# Designing a nanobody against a Methylobacter DUF4398 domain-containing protein

Target: MTHEYQPFKPFKALLLLSAVSMLGGCGGHPPIDKISAAEQALNQANLTEGDTYAPLEMRVAQDKLNQAKAAMNNEEYEKAAALADEASVNAELAAVKADSARTTNKLDGLKRSIDSLRHELGMKMQPSQQK

Starting nanobody, numbered sequentially along the chain: QVQLQESGGGLVQPGGSLRLSCAASGSISSILAMGWYRQTPGNQRELVATIQSGGNTNYADSLKGRFTISRENAENTVYLQMNSLKPEDTAIYYCKYLLKDRDGYSESYWGQGTQVTVSS

A model of the two together, with the target as the first chain:
Amino acid sequence: MTHEYQPFKPFKALLLLSAVSMLGGCGGHPPIDKISAAEQALNQANLTEGDTYAPLEMRVAQDKLNQAKAAMNNEEYEKAAALADEASVNAELAAVKADSARTTNKLDGLKRSIDSLRHELGMKMQPSQQK
Amino acid sequence: QVQLQESGGGLVQPGGSLRLSCAASGSISSILAMGWYRQTPGNQRELVATIQSGGNTNYADSLKGRFTISRENAENTVYLQMNSLKPEDTAIYYCKYLLKDRDGYSESYWGQGTQVTVSS
């Protein structure tokens, strides 16, 4: 008595499982678009004075971008993509912090201008009382 | 060793137009981005427009539609076309260049500024 009908199905299923495992190992894409996007975000943050108002976030963004490029050169594409995303987030944070700081500085400048005008008006209302 | 020179400012009547130029000279490395800014007395510099090396532009929302940034690739020059000028556009206009240094980091350079006055 021979069992000729069972063996093929388990072998094909096992081979499919092995192929799926092998495809998950090294099939990542070089993250050129993510690195380019991180570069553009960093440049834009600098153009909005991120170096002045958010120097820590700018430094972190640049360091992460450099690490992403190094990982790309080592063909560690998932690591490079994650590092590029971190660079982008830090660059965007720097831009937001810089915008907030500029808004605060503008408000402080207006307060000083109002105070100077009030002092000038006060001096005009008290002529020559300081003998 | 990079020097920026703005030109094209001056006195103009409301509704008029000006074109600002900013030329870079000296040891020009890779240009990453360029921008135009303006400043009135007692206030901090504000962003007007930016252009990245890939051509992407950004504009301050309040200036949308009246100002256009452009560049001449071969001449290391960035332009700001200003149309429909209003008295509130009166300011000193500055250009900024963002260059890549030898370590792969960015370095920014500012021009000396050019006065734009919009007055009848």

All structures and binding outcomes here are computed predictions, not laboratory measurements.

## Round 1: Leu32Ile and Ser108Asp

The binder's Leu32 (CDR1) grazes target Asn43, and its Ser108 (CDR3) grazes target Asn46. What follows from Leu32Ile with Ser108Asp?

Predicted binding is much weaker, with no reliable pose. The new aspartate may repel nearby target Asp51.

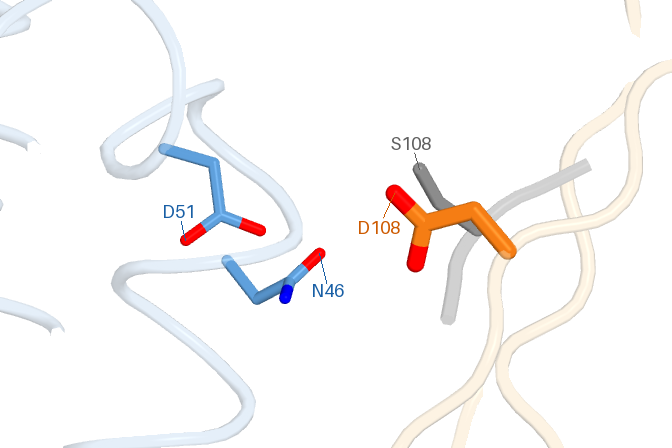
Ser108Asp near target Asn46 and Asp51, with the old side chain gray, the new one orange and target residues blue. In every panel, a dashed line is a polar contact in that particular model; some don't hold up in repeat predictions, and the text doesn't count them.

## Round 2: Asn56Tyr and Leu98Val

Asn56 (CDR2) hydrogen-bonds to target Gln40, while Leu98 (CDR3) rests against target Asn43 and Asn46. How do a ring and a shorter branch fare?

The pair ranks better and becomes the running best. Tyr56 makes no lasting contact and Val98 keeps only Asn46. Binder Trp110 now meets target Glu49, while binder Thr50 and Asn58 lose their bonds to target Gln44. These contacts do not explain the gain.

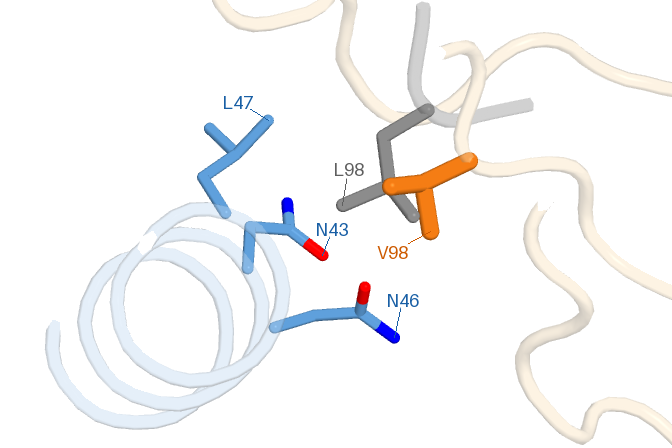
Leu98Val beside target Asn43, Asn46 and Leu47.

## Round 3: Asn58Gly and Gly104Asn

Asn58 (CDR2) brushes target Gln44, and the backbone of Gly104 (CDR3) bonds to target Gln62. What happens when they trade residue types?

The swap is predicted to be tolerated, without gain, and is not kept. Gly58 loses touch, while Asn104 retains the backbone bond, which needs no particular side chain.

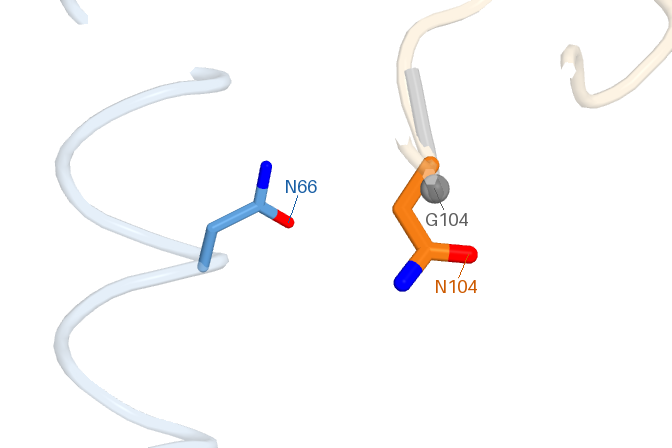
Gly104Asn near target Asn66.

## Round 4: Gly54Asn and Ser106Gln

Gly54 (CDR2) has no stable partner, and Ser106 (CDR3) hydrogen-bonds to target Gln62. What do two amides do here?

They are computed to be favorable and carry forward. Asn54 bonds to target Gln40, which binder Tyr56 now lies against. Gln106 contacts target Leu42 and bonds to Asn43 and Asn46. Amides both donate and accept hydrogen bonds, which probably suits this amide-rich helix.

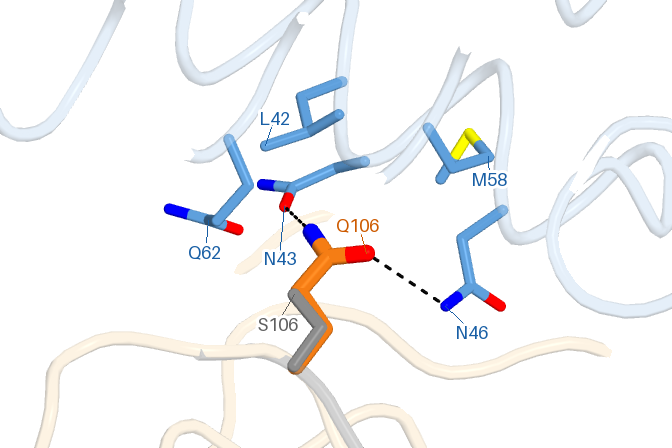
Ser106Gln among target Leu42, Asn43, Asn46, Met58 and Gln62.

## Round 5: Tyr56Phe and Asp103Phe

Tyr56 leans on target Gln40, and Asp103 (CDR3) skims target Asn66. Does phenylalanine at both change anything?

The design ranks about the same, so the running best stands. Both contacts persist, suggesting that the tyrosine hydroxyl and aspartate charge contribute little.

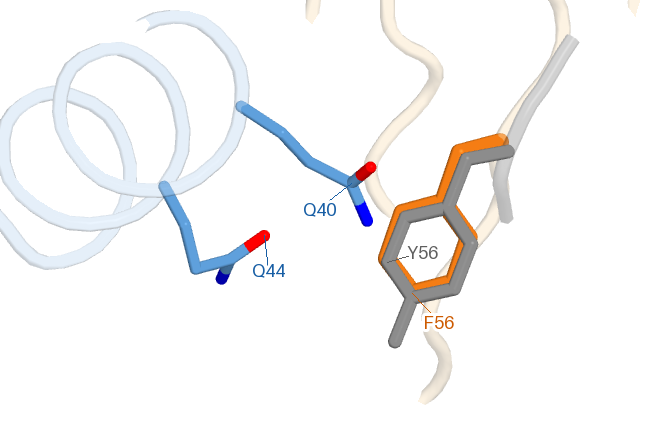
Tyr56Phe beside target Gln40 and Gln44.

## Round 6: Lys100Met and Gly104Arg

In CDR3, Lys100 sits near the like-charged target Lys69, and Gly104 has its backbone bond to target Gln62. What comes of removing one positive charge and adding another?

Predicted binding is stronger, making this the running best. Met100 has no steady partner, and Arg104's backbone bonds to target Gln62 and Asn66. Binder Gln52 gains a bond to target Gln44, though binder Arg45 loses its salt bridge to target Glu49. Relieved repulsion and the added backbone bond may both contribute.

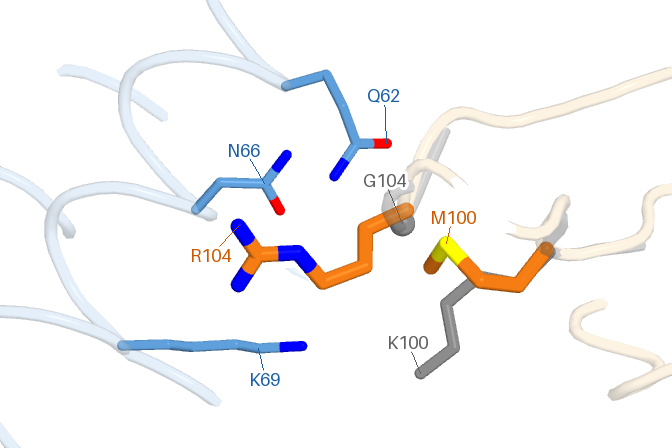
Gly104Arg and Lys100Met near target Gln62, Asn66 and Lys69.

## Round 7: Lys96Asp and Tyr105Asn

In CDR3, Lys96 bonds to target Asn46 and forms a salt bridge with Asp51. Tyr105 lies against target Arg59 and Gln62 and bonds to Asp63. How does the pair of substitutions rank?

It ranks far worse, and no dependable pose emerges. Asp96 probably repels target Asp51, and asparagine lacks the ring's broad surface.

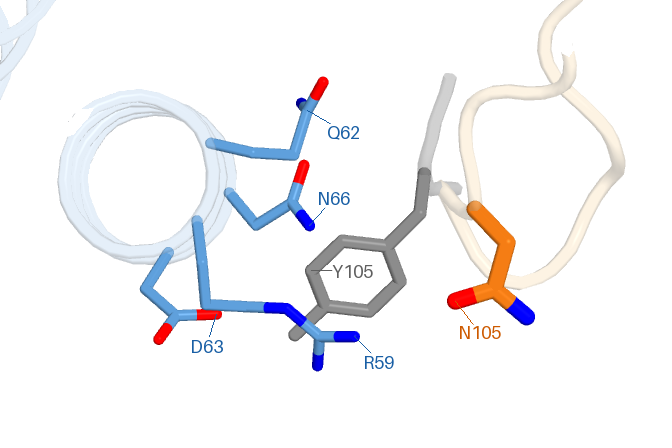
Tyr105Asn overlaid on the earlier pose, with target Arg59, Gln62, Asp63 and Asn66.

## Round 8: Gly35Lys and Tyr105Phe

Gly35 (CDR1) lightly touches target Leu47, and Tyr105 spans target Arg59, Gln62 and Asp63. What if one grows and the other loses its hydroxyl?

This is predicted to be very damaging, leaving the pose uncertain. Lysine may not fit where glycine sat, and phenylalanine has no hydroxyl to offer Asp63.

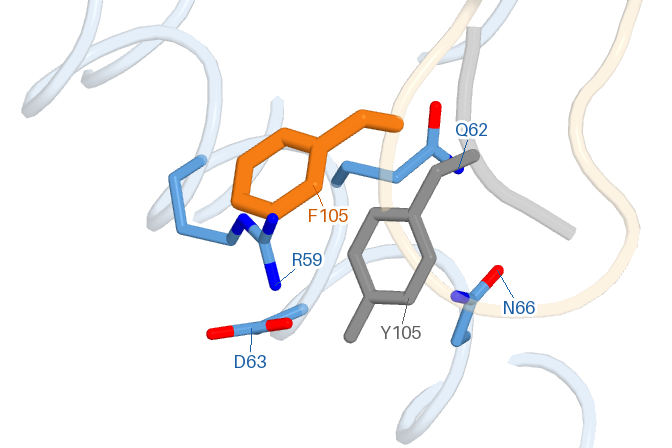
Tyr105Phe overlaid on the earlier pose, with target Arg59, Gln62, Asp63 and Asn66.

## Round 9: Gln52Tyr and Arg104Ser

Gln52 (CDR2) hydrogen-bonds to target Asn43, Gln44 and the Gln40 backbone. Arg104's backbone holds target Gln62 and Asn66. How do tyrosine and serine compare?

They are expected to hurt greatly. Tyr52 rests on target Asn43 and Leu47 without hydrogen bonds, and Ser104 keeps only Asn66. Binder Asn54 and Tyr56 release target Gln40, suggesting that CDR2 has lost an anchor.

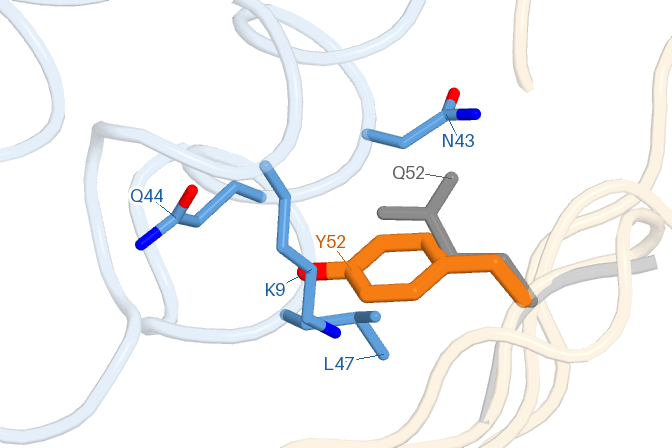
Gln52Tyr, with the old binder overlaid on the new pose, near target Asn43, Gln44 and Leu47.

## Round 10: Lys96Arg and Arg104Ile

Lys96 engages target Asn46 and Asp51, while Arg104's backbone engages target Gln62 and Asn66. What is the effect of arginine and isoleucine in their places?

The result is computed to be strongly unfavorable. Arg96 keeps lysine's contacts, but Ile104 loses Gln62, and binder Ser108 loses its bond to target Asp51. A bulkier cation or a branched loop residue may disturb CDR3, though the contacts only partly explain so large a drop.

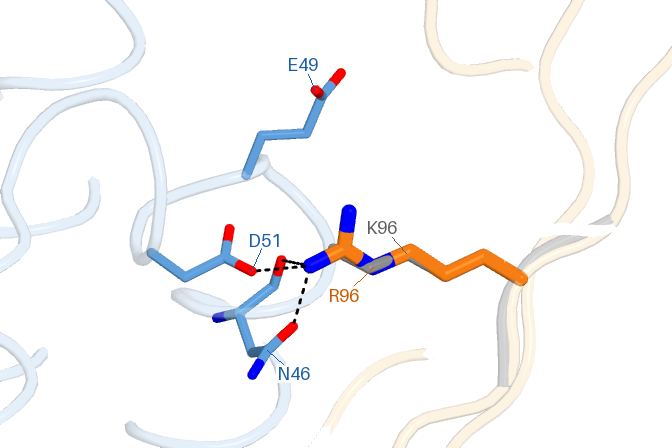
Lys96Arg, with the old binder overlaid on the new pose, near target Asn46, Glu49 and Asp51.

## Round 11: Leu32Phe and Asn54Glu

Leu32 grazes target Asn43, and Asn54 bonds to target Gln40. What do a ring and an acid bring?

Predicted binding becomes far weaker. Phe32 still only grazes Asn43, while Glu54 loses contact. Glutamate cannot donate a hydrogen bond and may be repelled by target Glu39.

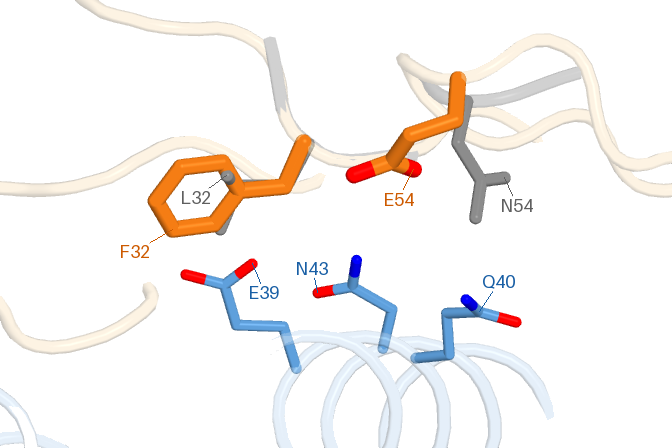
Asn54Glu and Leu32Phe near target Glu39, Gln40 and Asn43.

## Round 12: Tyr56Pro and Ser108Glu

Tyr56 lies on target Gln40, and Ser108 bonds to target Asn46 and Asp51. Where do proline and glutamate leave the design?

It ranks much worse, without a trustworthy pose. Proline may distort CDR2, and glutamate would replace Asp51's hydroxyl partner with a like charge.

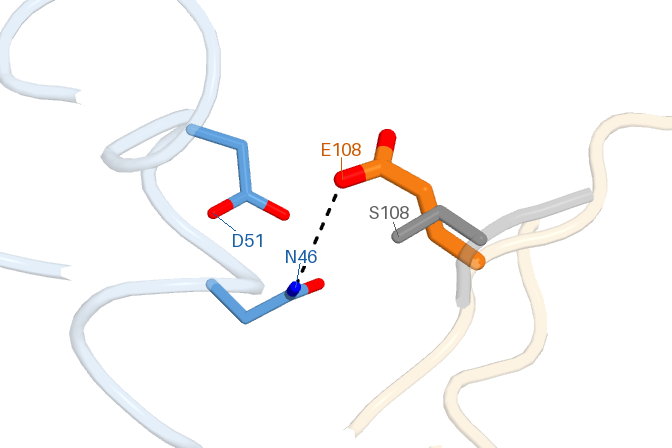
Ser108Glu beside target Asn46 and Asp51.

## Round 13: Gln52Asp and Tyr56Asn

Gln52 bonds along target Gln40, Asn43 and Gln44, and Tyr56 covers Gln40. How do shorter polar residues perform?

They are predicted to be highly damaging. Neither holds a contact, and binder Asn54 loses target Gln40 too. Aspartate probably lacks the reach and donor group that Gln52 supplies.

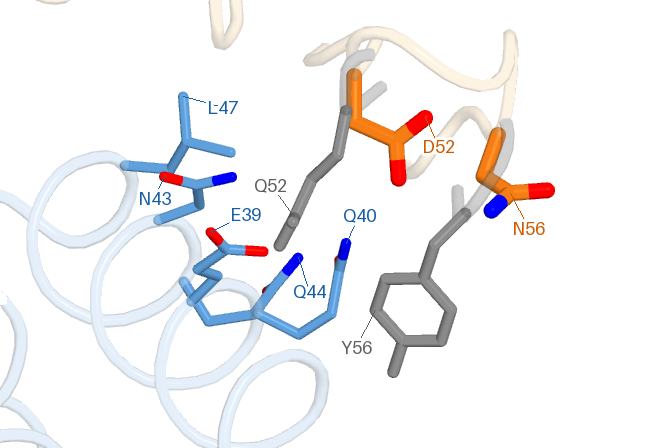
Gln52Asp and Tyr56Asn near target Gln40, Asn43 and Gln44.

## Round 14: Gly35Lys and Ser108Met

Gly35 just reaches target Leu47, and Ser108 bonds to target Asn46 and Asp51. What happens with long side chains at both?

Predicted binding is much weaker, and the pose is unresolved. Crowding at either site is plausible, and methionine lacks serine's hydroxyl. Gly35Lys appears in round 8 too, so it alone could account for both results.

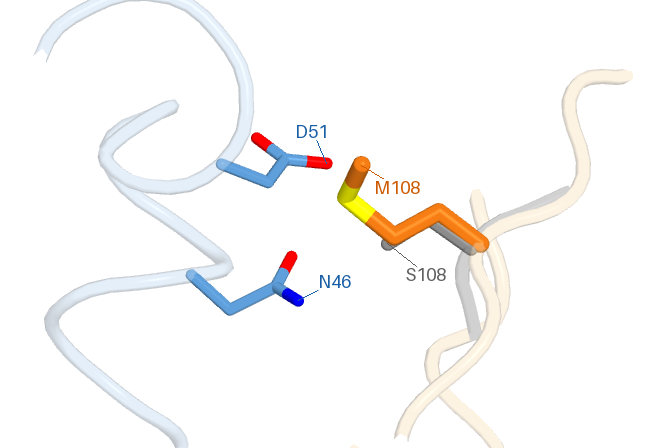
Ser108Met overlaid on the earlier pose, with target Asn46 and Asp51.

## Round 15: Asn54Glu and Lys96Asp

Asn54 bonds to target Gln40, and Lys96 to target Asn46 and Asp51. How does making both acidic turn out?

It is computed to be very unfavorable, with no credible pose. The likely cause is negative charge near target Glu39, Glu49 and Asp51.

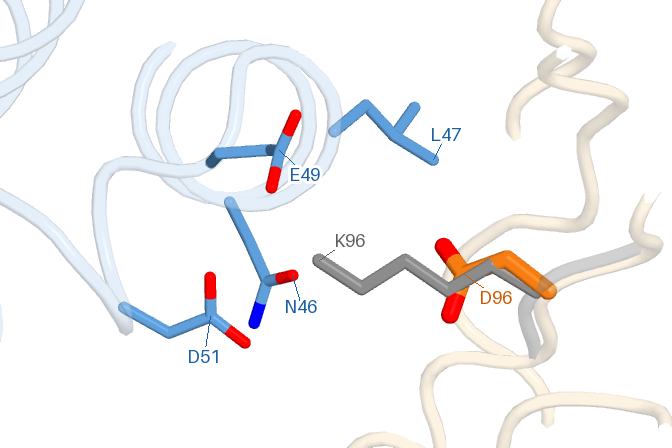
Lys96Asp overlaid on the earlier pose, with target Asn46, Glu49 and Asp51.

## Round 16: Gln52Leu and Asn54Gln

Gln52 bonds to target Gln40, Asn43 and Gln44, and Asn54 to Gln40. What do leucine and a longer amide do?

The pair ranks worse. Leu52 only brushes target Asn43, Gln44 and Leu47, Gln54 hardly meets Gln40, and binder Tyr56 slips off it. Both amide chemistry and length seem to matter.

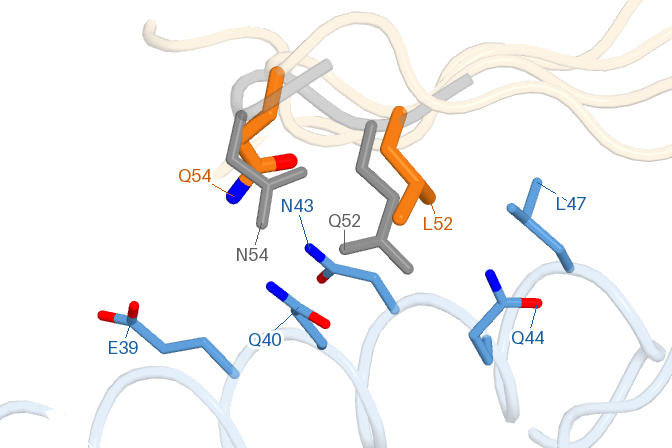
Gln52Leu and Asn54Gln near target Gln40, Asn43, Gln44 and Leu47.

## Round 17: Tyr56Gln and Tyr105Ser

Tyr56 rests on target Gln40, while Tyr105 contacts target Arg59, Gln62 and Asp63. What follows from replacing both rings?

This is expected to hurt. Gln56 only skims Gln40, Ser105 only skims Gln62, and binder Gln52 loses its bond to target Gln44. Lost aromatic surface is a likely reason.

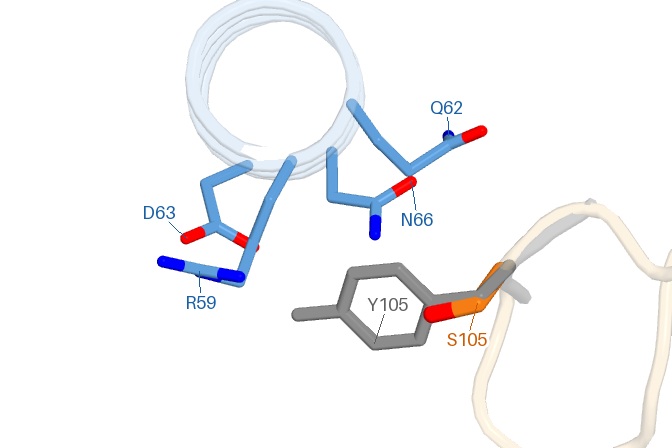
Tyr105Ser near target Arg59, Gln62, Asp63 and Asn66.

## Round 18: Gln52Leu and Gln106Ser

Gln52 bonds to target Gln40, Asn43 and Gln44. Gln106 contacts target Leu42 and bonds to Asn43 and Asn46. How do leucine and serine fare?

Predicted binding is far weaker, with no reliable pose. Removing both amides probably strips target Asn43 of its hydrogen-bond partners.

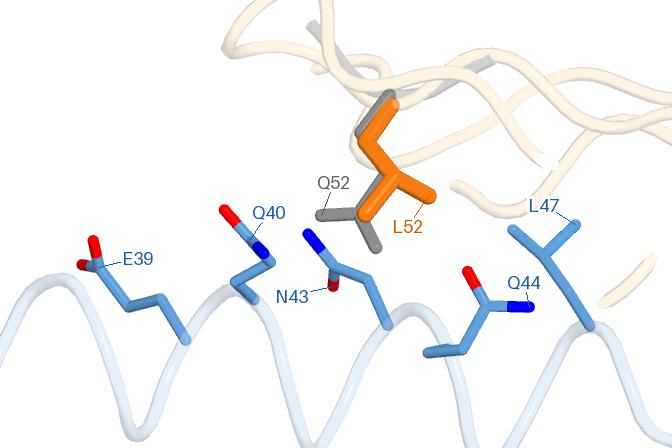
Gln52Leu overlaid on the earlier pose, with target Gln40, Asn43 and Gln44.

## The best design and what the target wants

The round 6 design is the overall best, ranking far better than the start with a confidently predicted interface. It carries Gly54Asn, Asn56Tyr, Leu98Val, Lys100Met, Gly104Arg and Ser106Gln.

Final sequence: QVQLQESGGGLVQPGGSLRLSCAASGSISSILAMGWYRQTPGNQRELVATIQSNGYTNYADSLKGRFTISRENAENTVYLQMNSLKPEDTAIYYCKYVLMDRDRYQESYWGQGTQVTVSS

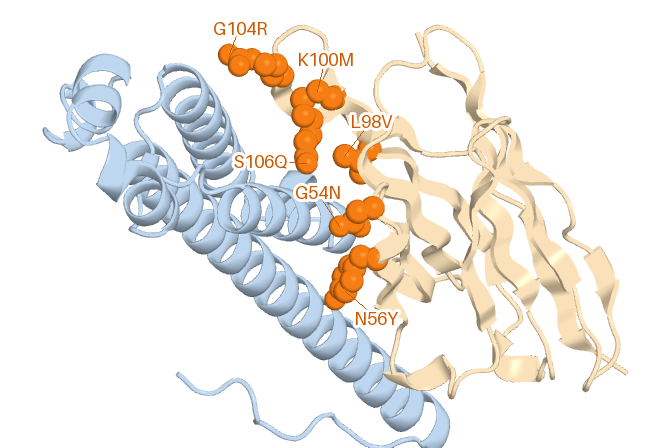
The final complex, with the target pale blue, the binder pale orange and changed side chains as orange spheres.

Because substitutions came in pairs, single-position lessons are inferences. The predictions favor binder amides along the target helix from Gln40 to Asn46: Gln52, Asn54 and Gln106, with an aromatic ring at 56. Target Asn46 and Asp51 are best met by the binder's positive Lys96 and small, polar Ser108, with Val98 against Asn46. Binder Ala33, Tyr37 and Thr50 engage target Leu47, and the binder's framework Gln44 holds target Arg102 and Asn105. From target Arg59 to Asn66, the predictions favor binder Tyr105 and the backbone bonds of Arg104, with an uncharged residue at 100.

They disfavor designs with acids at binder positions 52, 54, 96 or 108, lysine at 35, proline at 56, arginine at 96, serine or isoleucine at 104, or the loss of Gln52 or Tyr105.